Mutations in a minibinder against a PKD domain-containing protein

The target was a PKD domain-containing protein from Ignavibacteriota.

Target sequence: MAVLKYSLSAFTTLLCTSTFFVACGEDDVADPVAEKPAAAFSLNNSTARLEGDSIFTTNSSTKAKSYQWSVRPGSVTSAEKEPIFEMLDEGTYTIQLIAIGDGGADTTEQTVTIGVNREFRAFGYGAKTWYVHSLKVNGNETADDPCYWDNTLNVDQQNQTFSYKEGTTFCPNPVLPEQEGTFTYDTDLTTLNLAITDPFTSNVVYTIDHLTRDSVRLSASLSSSNVEFIVSTTLRTK

Starting binder: MSDDDIYVYTEVFPDGATVTVSITKDNDVSVKASRPLTAEQKKQFKKRLAEIAFLGFQKEAQIKILEYYAKL

Computed backbone of the complex, before any changes:
């Protein structure tokens, strides 16, 4: 009968002597103290971290139920257990982990140094769109109308191809045709050679005067017997 | 436009005056106006020559464009 199985649970009733020990705990047992979390993490190994690299975290914290990450300087945060941080700019950064649990919180930090990567600045993750910001001859600006500022230089690093494209705001009597071709550059990214193949065959060598993730300045010095000209263009990301 | 031209640009002014820039495959640069330009038309066209100098022409043609620019 089911009551007899509950009375063979009477062996369970003899274990109620054990339950009696548990019942004794009801009045005499102090509240359990939750153990404090221990924050711990490691980063993927790297011999040199550069702009554009990802940092992979491995979280080895104990007694934690949630996490708060921050990267400083800057405003990057995460509540993920094992976030991936993309390091876009050179500098020294502190990665902080707060491990949070029933016993409180614990904090640990590591410092990383991110070196310059001029290829990442120029090409991003392998393709990049640059918007015209200025066109100068001997310091005199010519791109002073919004119709120039949505024109783009589009670069593909893997194929070493470029296109120059007019934007949706057309200049009256457009002077600058759309162009396509290939490019080369020196290992230090101090010069850029554009080999135009359409609409005409040409070759131009620029000095890269300034290169950040957001801005590039290209220039060429052109001379005749009587006059010297410096032509320069600044391009930016939107 | 001749068969040897790789680039042709024509500015048309409100009064009907025109100026045409032609560049050949041999890097010859021609600038022809329909009549003498006013000081204001020269100032506007000087800006166009500066813009043309940013096209990817051979260095010889770029120098010739900039020599016209300097004369204005």
């Amino acid at each position: 009968m089911a009551v007899l199985k509950y009375s063979l649970s009477a062996f369970t009733t003899l274990l109620c002597t054990s339950t009696f020990f548990v019942a004794c705990g009801e009045d005499d047992v102090a509240d359990p103290v939750a153990e404090k979390p221990a924050a711990a993490f490691s980063l993927n190994n790297s011999t040199a971290r550069l702009e554009g690299d990802s940092i992979f975290t491995t979280n080895s914290s104990t007694k934690a139920k949630s996490y708060q990450w921050s990267v400083r300087p800057g405003s990057v945060t995460s509540a993920e257990k094992e976030p991936i941080f993309e390091m876009l700019d050179e500098g020294t950064y502190t990665i902080q982990l707060i491990a949070i649990g029933d016993g409180g919180a614990d904090t640990t930090e590591q410092t990383v140094t991110i070196g310059v990567n001029r290829e990442f600045r120029a090409f991003g993750y392998g393709a990049k769109t640059w918007y015209v910001h200025s066109l100068k001859v001997n310091g005199n600006e010519t791109a002073d109308d919004p119709c120039y500022w949505d024109n783009t230089l589009n670069v593909d690093q893997q194929n070493q191809t470029f296109s120059y494209k007019e934007g949706t705001t057309f200049c009256p009597n457009p002077v600058l045709p759309e162009q396509e071709g290939t490019f080369t550059y020196d290992t230090d990214l101090t010069t850029l050679n554009l080999a135009i193949t359409d609409p005409f065959t040409s070759n131009v060598v620029y000095t890269i005067d300034h290169l950040t993730r957001d801005s590039v300045r290209l220039s060429a010095s052109l001379s005749s017997s009587n006059v010297e000209f410096i032509v320069s263009t600044t391009l930016r990301t939107k | 436009m001749s068969d040897d031209d790789i680039y042709v640009y024509t500015e048309v002014f409100p009064d009907g005056a025109t100026v045409t820039v032609s560049i050949t495959k041999d890097n010859d640069v021609s600038v022809k106006a329909s009549r003498p330009l006013t000081a204001e038309q020269k100032k506007q066209f000087k800006k166009r020559l500066a813009e043309i100098a940013f096209l990817g022409f051979q260095k010889e043609a770029q120098i010739k464009i900039l020599e016209y620019y300097a004369k204005l």

All structures and binding effects here were predicted from modeled interfaces, not measured.

1. The binder mutations Q58→Y and I63→V compromised predicted affinity. In the loop between the binder's helices, Y58 kept the backbone hydrogen bond to target S202 and added packing against S202 and N203. In the second helix, V63 still reached target L222, S223 and S224, as isoleucine had. The contacts did not explain the loss, and the starting sequence remained the working design.

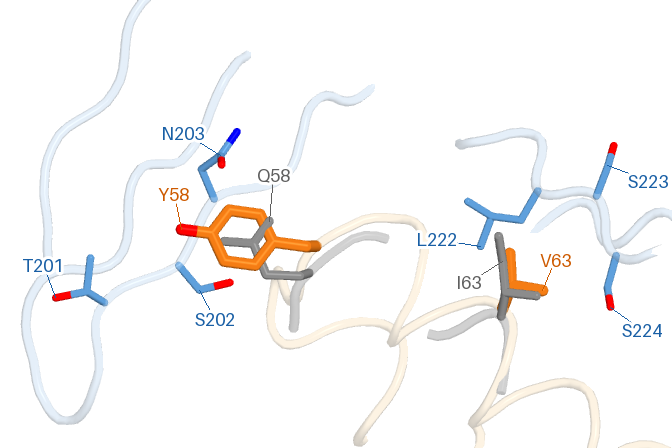
Q58→Y and I63→V beside target S202, N203 and L222–S224, with old side chains gray, new ones orange and target residues blue. In every panel, a dashed line is a polar contact in that particular model; the discussion ignores those that don't recur across predictions.

2. When R48→K and F54→E were modeled, the complex was strongly destabilized, with no reliable pose, and both were dropped. R48, in the first helix, had only grazed the target, but F54 had rested against target L135, K136, V231 and S232. Putting a carboxylate on that partly hydrophobic patch seemed the likelier cause.

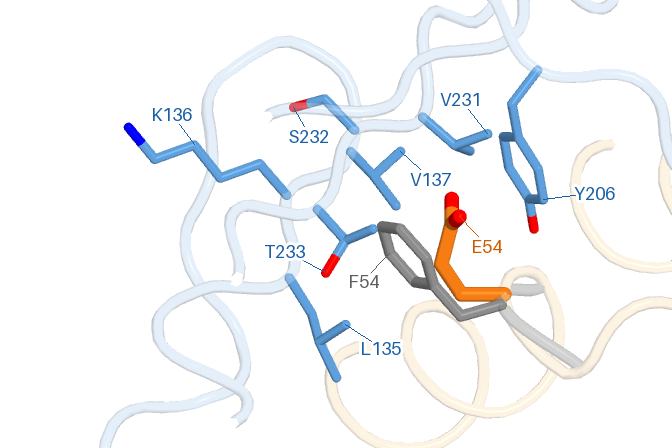
F54→E, laid onto the earlier pose, near target L135, K136, V231 and S232.

3. The predicted affinity of the F54→Y, Q58→F variant came out far behind the working design's, and no convincing placement emerged. Tyrosine preserved the ring at 54 but added a hydroxyl, which may have been hard to accommodate near target L135 and V231. Phenylalanine also replaced a polar loop residue whose backbone had bonded to target S202, so either mutation could have been responsible.

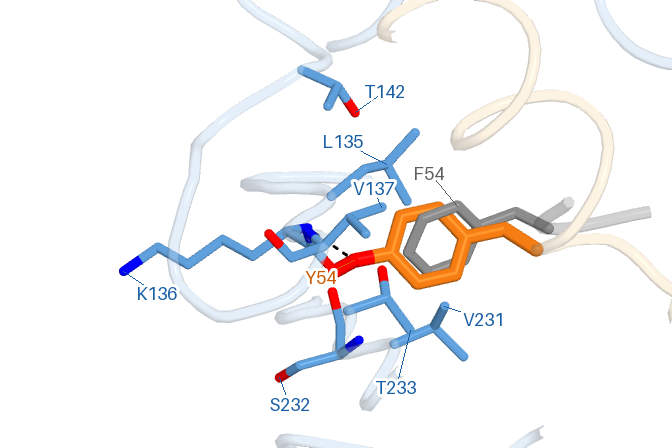
F54→Y near target L135, K136, V231 and S232.

4. A pass with K47→H and G56→D gave much weaker predicted binding and left the pose uncertain. K47 had packed on target T142 and formed a salt bridge with D144, which a shorter, mostly neutral histidine would struggle to keep. G56 had bonded through its backbone to target S202, and aspartate may have crowded the loop or restricted its shape. Neither was kept.

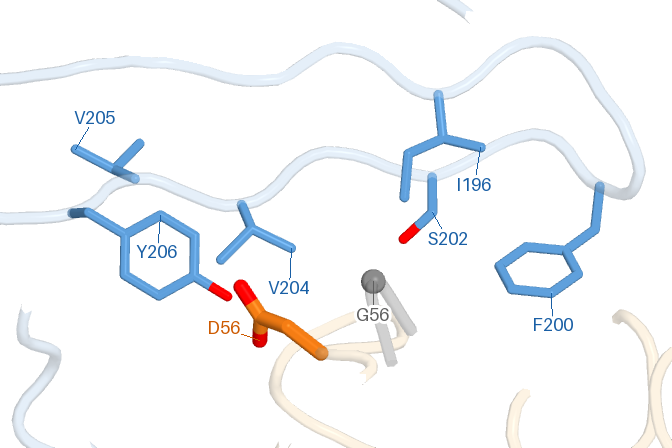
G56→D, laid onto the earlier pose, near target I196, F200, S202 and V204.

5. With F57→P and Q62→R, predicted binding improved, and this became the working design. P57 still packed on target F200, although the backbone hydrogen bond from this position to S202 was lost. R62, in the second helix, kept glutamine's contact with target L222 and also reached V204. Proline may have stiffened the loop, while arginine's long aliphatic stem could cover more hydrophobic surface, but their contributions were not separated. Elsewhere, binder E51 lost its hydrogen bond to target Y148 and came close to the like-charged E166.

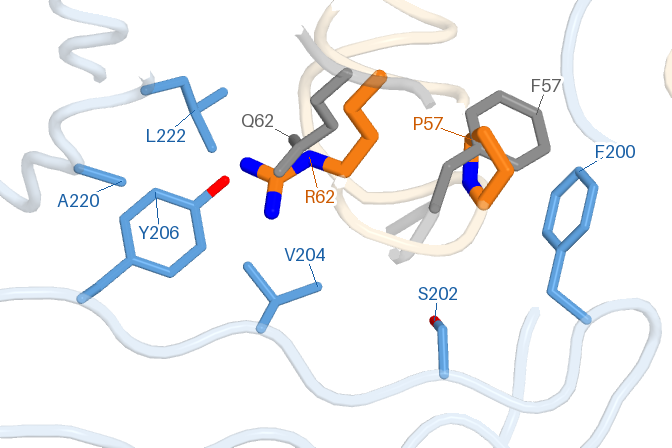
F57→P and Q62→R beside target F200, S202, V204 and L222.

6. The P57→S and I63→V mutations severely compromised predicted affinity, leaving no dependable model of the complex. P57 had lain against target F200, and I63 against L222 and S224. Serine offered less nonpolar surface and more backbone freedom, and valine was one carbon shorter, so both contacts may have loosened. The working design stood.

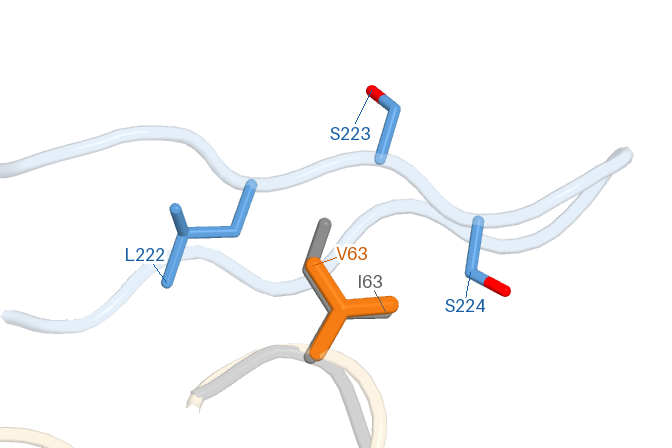
I63→V, laid onto the earlier pose, beside target L222, S223 and S224.

7. When E67→F and Y69→F were modeled, the complex was greatly destabilized and the binder could not be placed with confidence, so both were discarded. In the second helix, E67 had hydrogen-bonded to target S224 and packed on F229, while Y69 had touched V137 and T142. Phenylalanine could not supply the bond to S224, a plausible cost, though the missing hydroxyl at 69 may also have mattered.

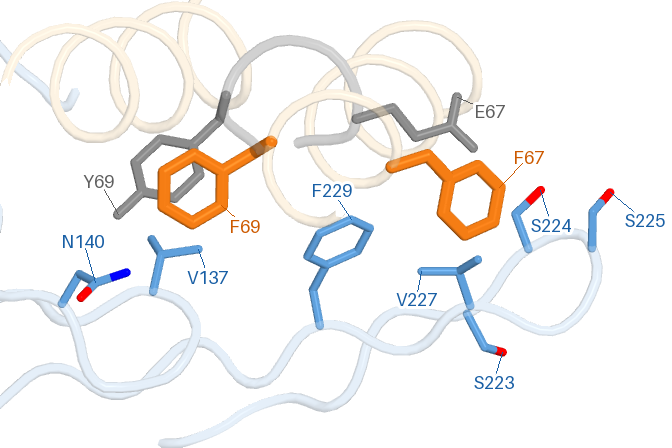
E67→F and Y69→F near target V137, S224 and F229.

8. For the I63→V, L66→Y variant, computed affinity fell far short of the working design's, without a credible pose. L66 had sat among target V137, F229 and V231, a hydrophobic site that probably suited leucine better than a larger ring with a polar tip. Valine at 63 had kept its contacts in step 1, but it had accompanied a predicted loss each time and could not be cleared.

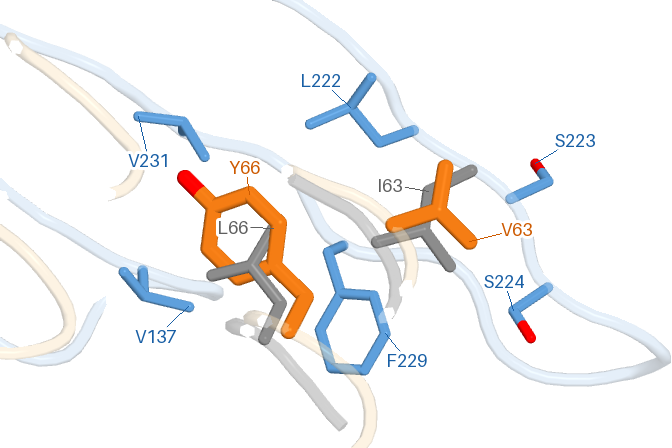
I63→V and L66→Y, laid onto the earlier pose, near target V137, L222, F229 and V231.

9. Introducing V21→L and E51→Q appeared to help predicted binding, and both were carried forward. Position 21, in the binder's second strand, made no consistent target contact with either side chain. E51 had packed on target Y148 and hydrogen-bonded to N151, but lay near the negative charge of E166. Q51 gave up that bond and packed on target L135, Y148 and V175. Relief of charge repulsion was the natural interpretation, although L21 could have helped through the binder's fold.

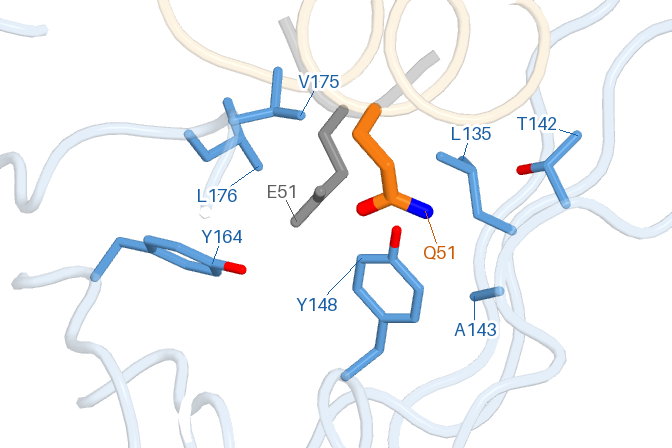
E51→Q among target L135, Y148 and V175.

10. With K47→M, L55→F and P57→N, predicted binding deteriorated sharply and the binder shifted on the target. M47 touched target V175, replacing lysine's packing on T142 and salt bridge to D144. In the loop, L55 had nestled against target Y164, Q179, I196 and V204; F55 left Y164, picked up L176, P177 and F200, and moved its backbone bond from Q179 to S202. N57 no longer packed on F200 and only brushed T201 and S202. Binder Y7 also lost its hydrogen bond to the backbone of target V175. The larger ring's wider reach apparently could not offset these losses, and all three were dropped.

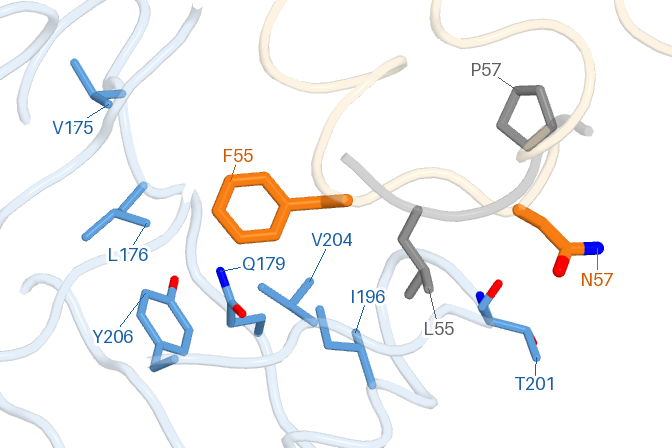
L55→F and P57→N near target L176, Q179, I196, T201 and V204, with the old binder laid onto the new pose.

11. The E11→D, I52→Y and F54→Y mutations greatly reduced predicted affinity, and the docking became unreliable. E11, in the first strand, had hardly met target N173, whereas I52, in the first helix, had packed on V175. F54 had by now settled against target L135, L176, Y206 and T233, with a backbone bond to Y206. Two tyrosines may have been too bulky or polar here, consistent with step 3. The working design was unchanged.

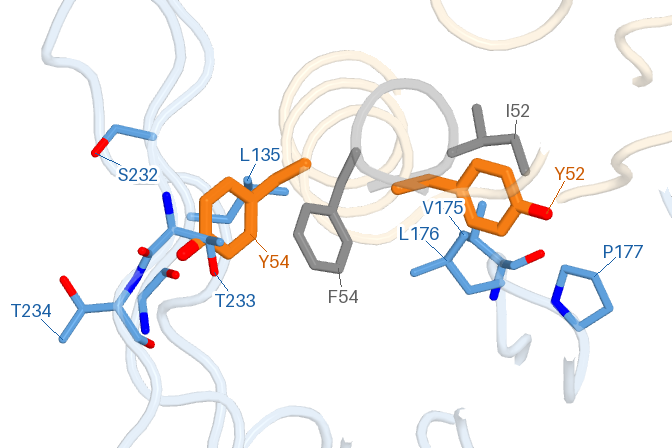
I52→Y and F54→Y, laid onto the earlier pose, near target L135, V175, L176 and T233.

12. When Y7→L, E11→L and V12→Y were modeled, the complex was stabilized, giving a new working design. All three lay in the first strand. Y7 had bonded to the backbone of target V175 and packed on P177 and F200; L7 instead packed on L176 and P177. Positions 11 and 12 had only skimmed target N173, but L11 now packed against it, and Y12 made a backbone hydrogen bond to it while resting on P174. Binder Y9 gained a bond to the backbone of P174, and binder R48 a salt bridge to target E166. The strand seemed to fit this proline-rich target loop better, though no single mutation could be credited.

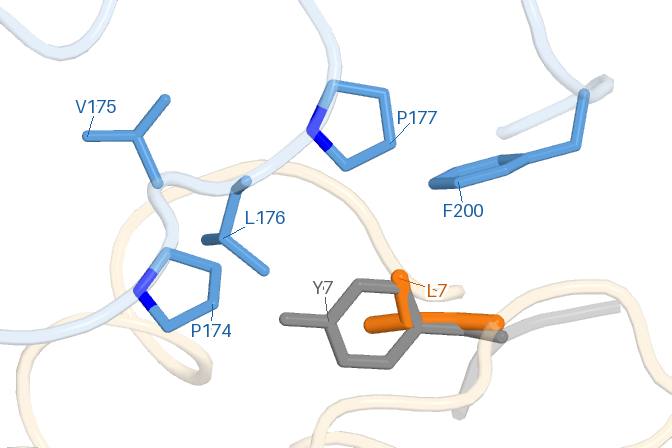
Y7→L beside target V175, L176, P177 and F200.

13. The Q51→Y, Q58→H, L66→Y variant came out far behind in predicted affinity, with no trustworthy pose, and was set aside. Q51 had hydrogen-bonded to target T142 and packed on Y148, Q58 had bonded to and packed on S202, and L66 had contacted V137, L222 and F229. Rings may have fitted poorly at any of these sites; tyrosine at 66 was the feature shared with step 8.

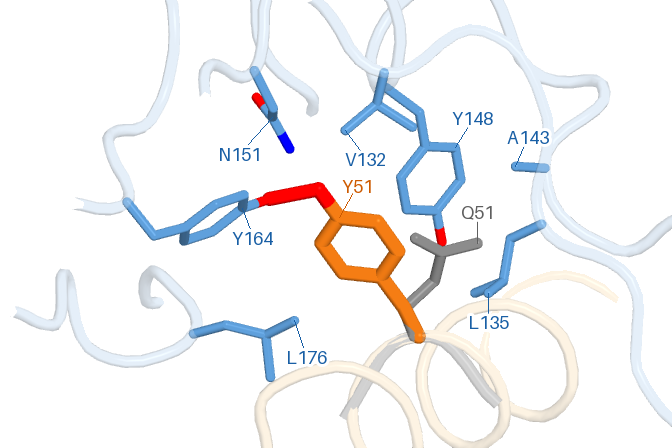
Q51→Y near target L135, Y148, N151 and Y164.

14. A pass with R48→Q and Y69→R gave much poorer predicted binding and no well-defined complex, so neither was retained. Neutral glutamine could not maintain R48's recently formed salt bridge to target E166. Arginine at 69 also put a charge where an aromatic ring had packed on target V137. Either could have been costly.

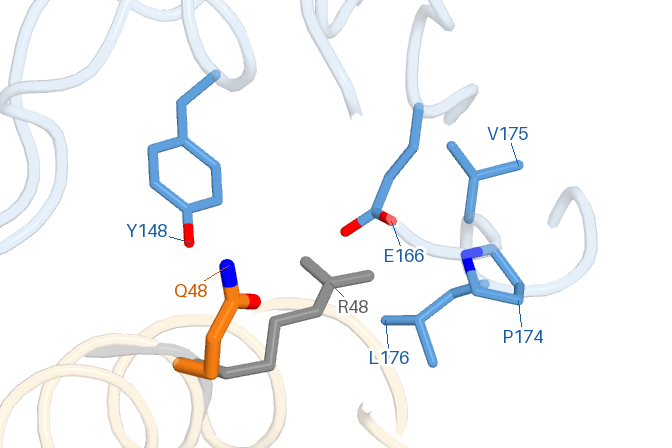
R48→Q, laid onto the earlier pose, near target Y148, E166 and V175.

15. With G56→H, I63→A and Y69→W, predicted binding deteriorated badly, the pose was unresolved, and the working design stayed. G56 had made backbone bonds to target Q179 and S202, and, as in step 4, there may have been no room for a side chain. Alanine removed most of the side chain that had packed on target L222–S224, while tryptophan enlarged the ring next to V137.

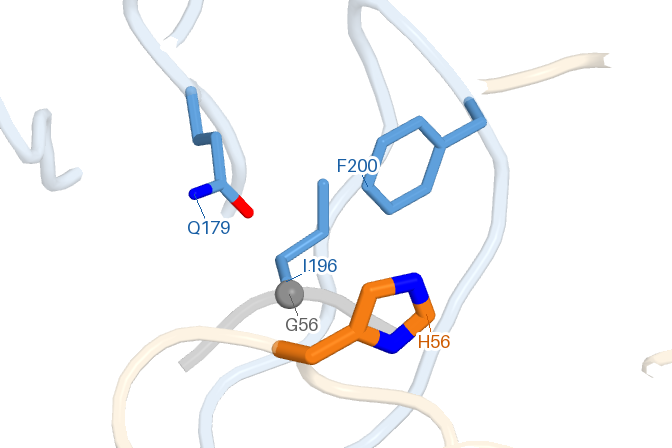
G56→H, laid onto the earlier pose, near target Q179, I196 and F200.

The best design overall came from step 12 and carried Y7→L, E11→L, V12→Y, V21→L, E51→Q, F57→P and Q62→R. Its interface was confidently modeled, and its predicted binding was far better than the starting binder's.

Final binder: MSDDDILVYTLYFPDGATVTLSITKDNDVSVKASRPLTAEQKKQFKKRLAQIAFLGPQKEARIKILEYYAKL

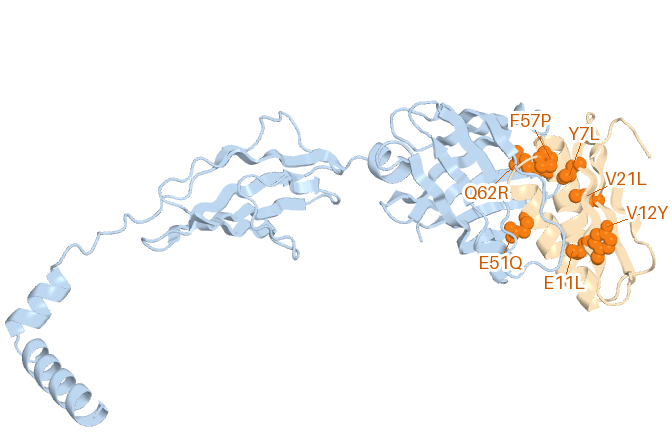
The final complex, with the target pale blue, the binder pale orange and side chains that differ from the start as orange spheres.

Every variant combined mutations, so preferences at individual positions remained inferences. At the center, the predictions favored a hydrophobic anchor and a compact loop: binder F54 against target L135, Y164 and Y206, L55 against I196 and V204, and G56, P57 and Q58 offering backbone hydrogen bonds to S202. In the second helix, they favored R62, I63 and L66 covering target V204, L222, V137 and F229, with E67 bonding to S224 and Y69 on V137. In the first strand, they favored leucines at 7 and 11 and tyrosines at 9 and 12 along target N173–P177. The target's acidic D144 and E166 were best met by binder K47 and R48, with a neutral glutamine at 51.

The predictions argued against variants that put a charge or hydroxyl at binder position 54, a side chain at 56, a small polar residue at 57, a ring at 58, a shorter residue at 63 or tyrosine at 66, and against those that gave up either salt bridge.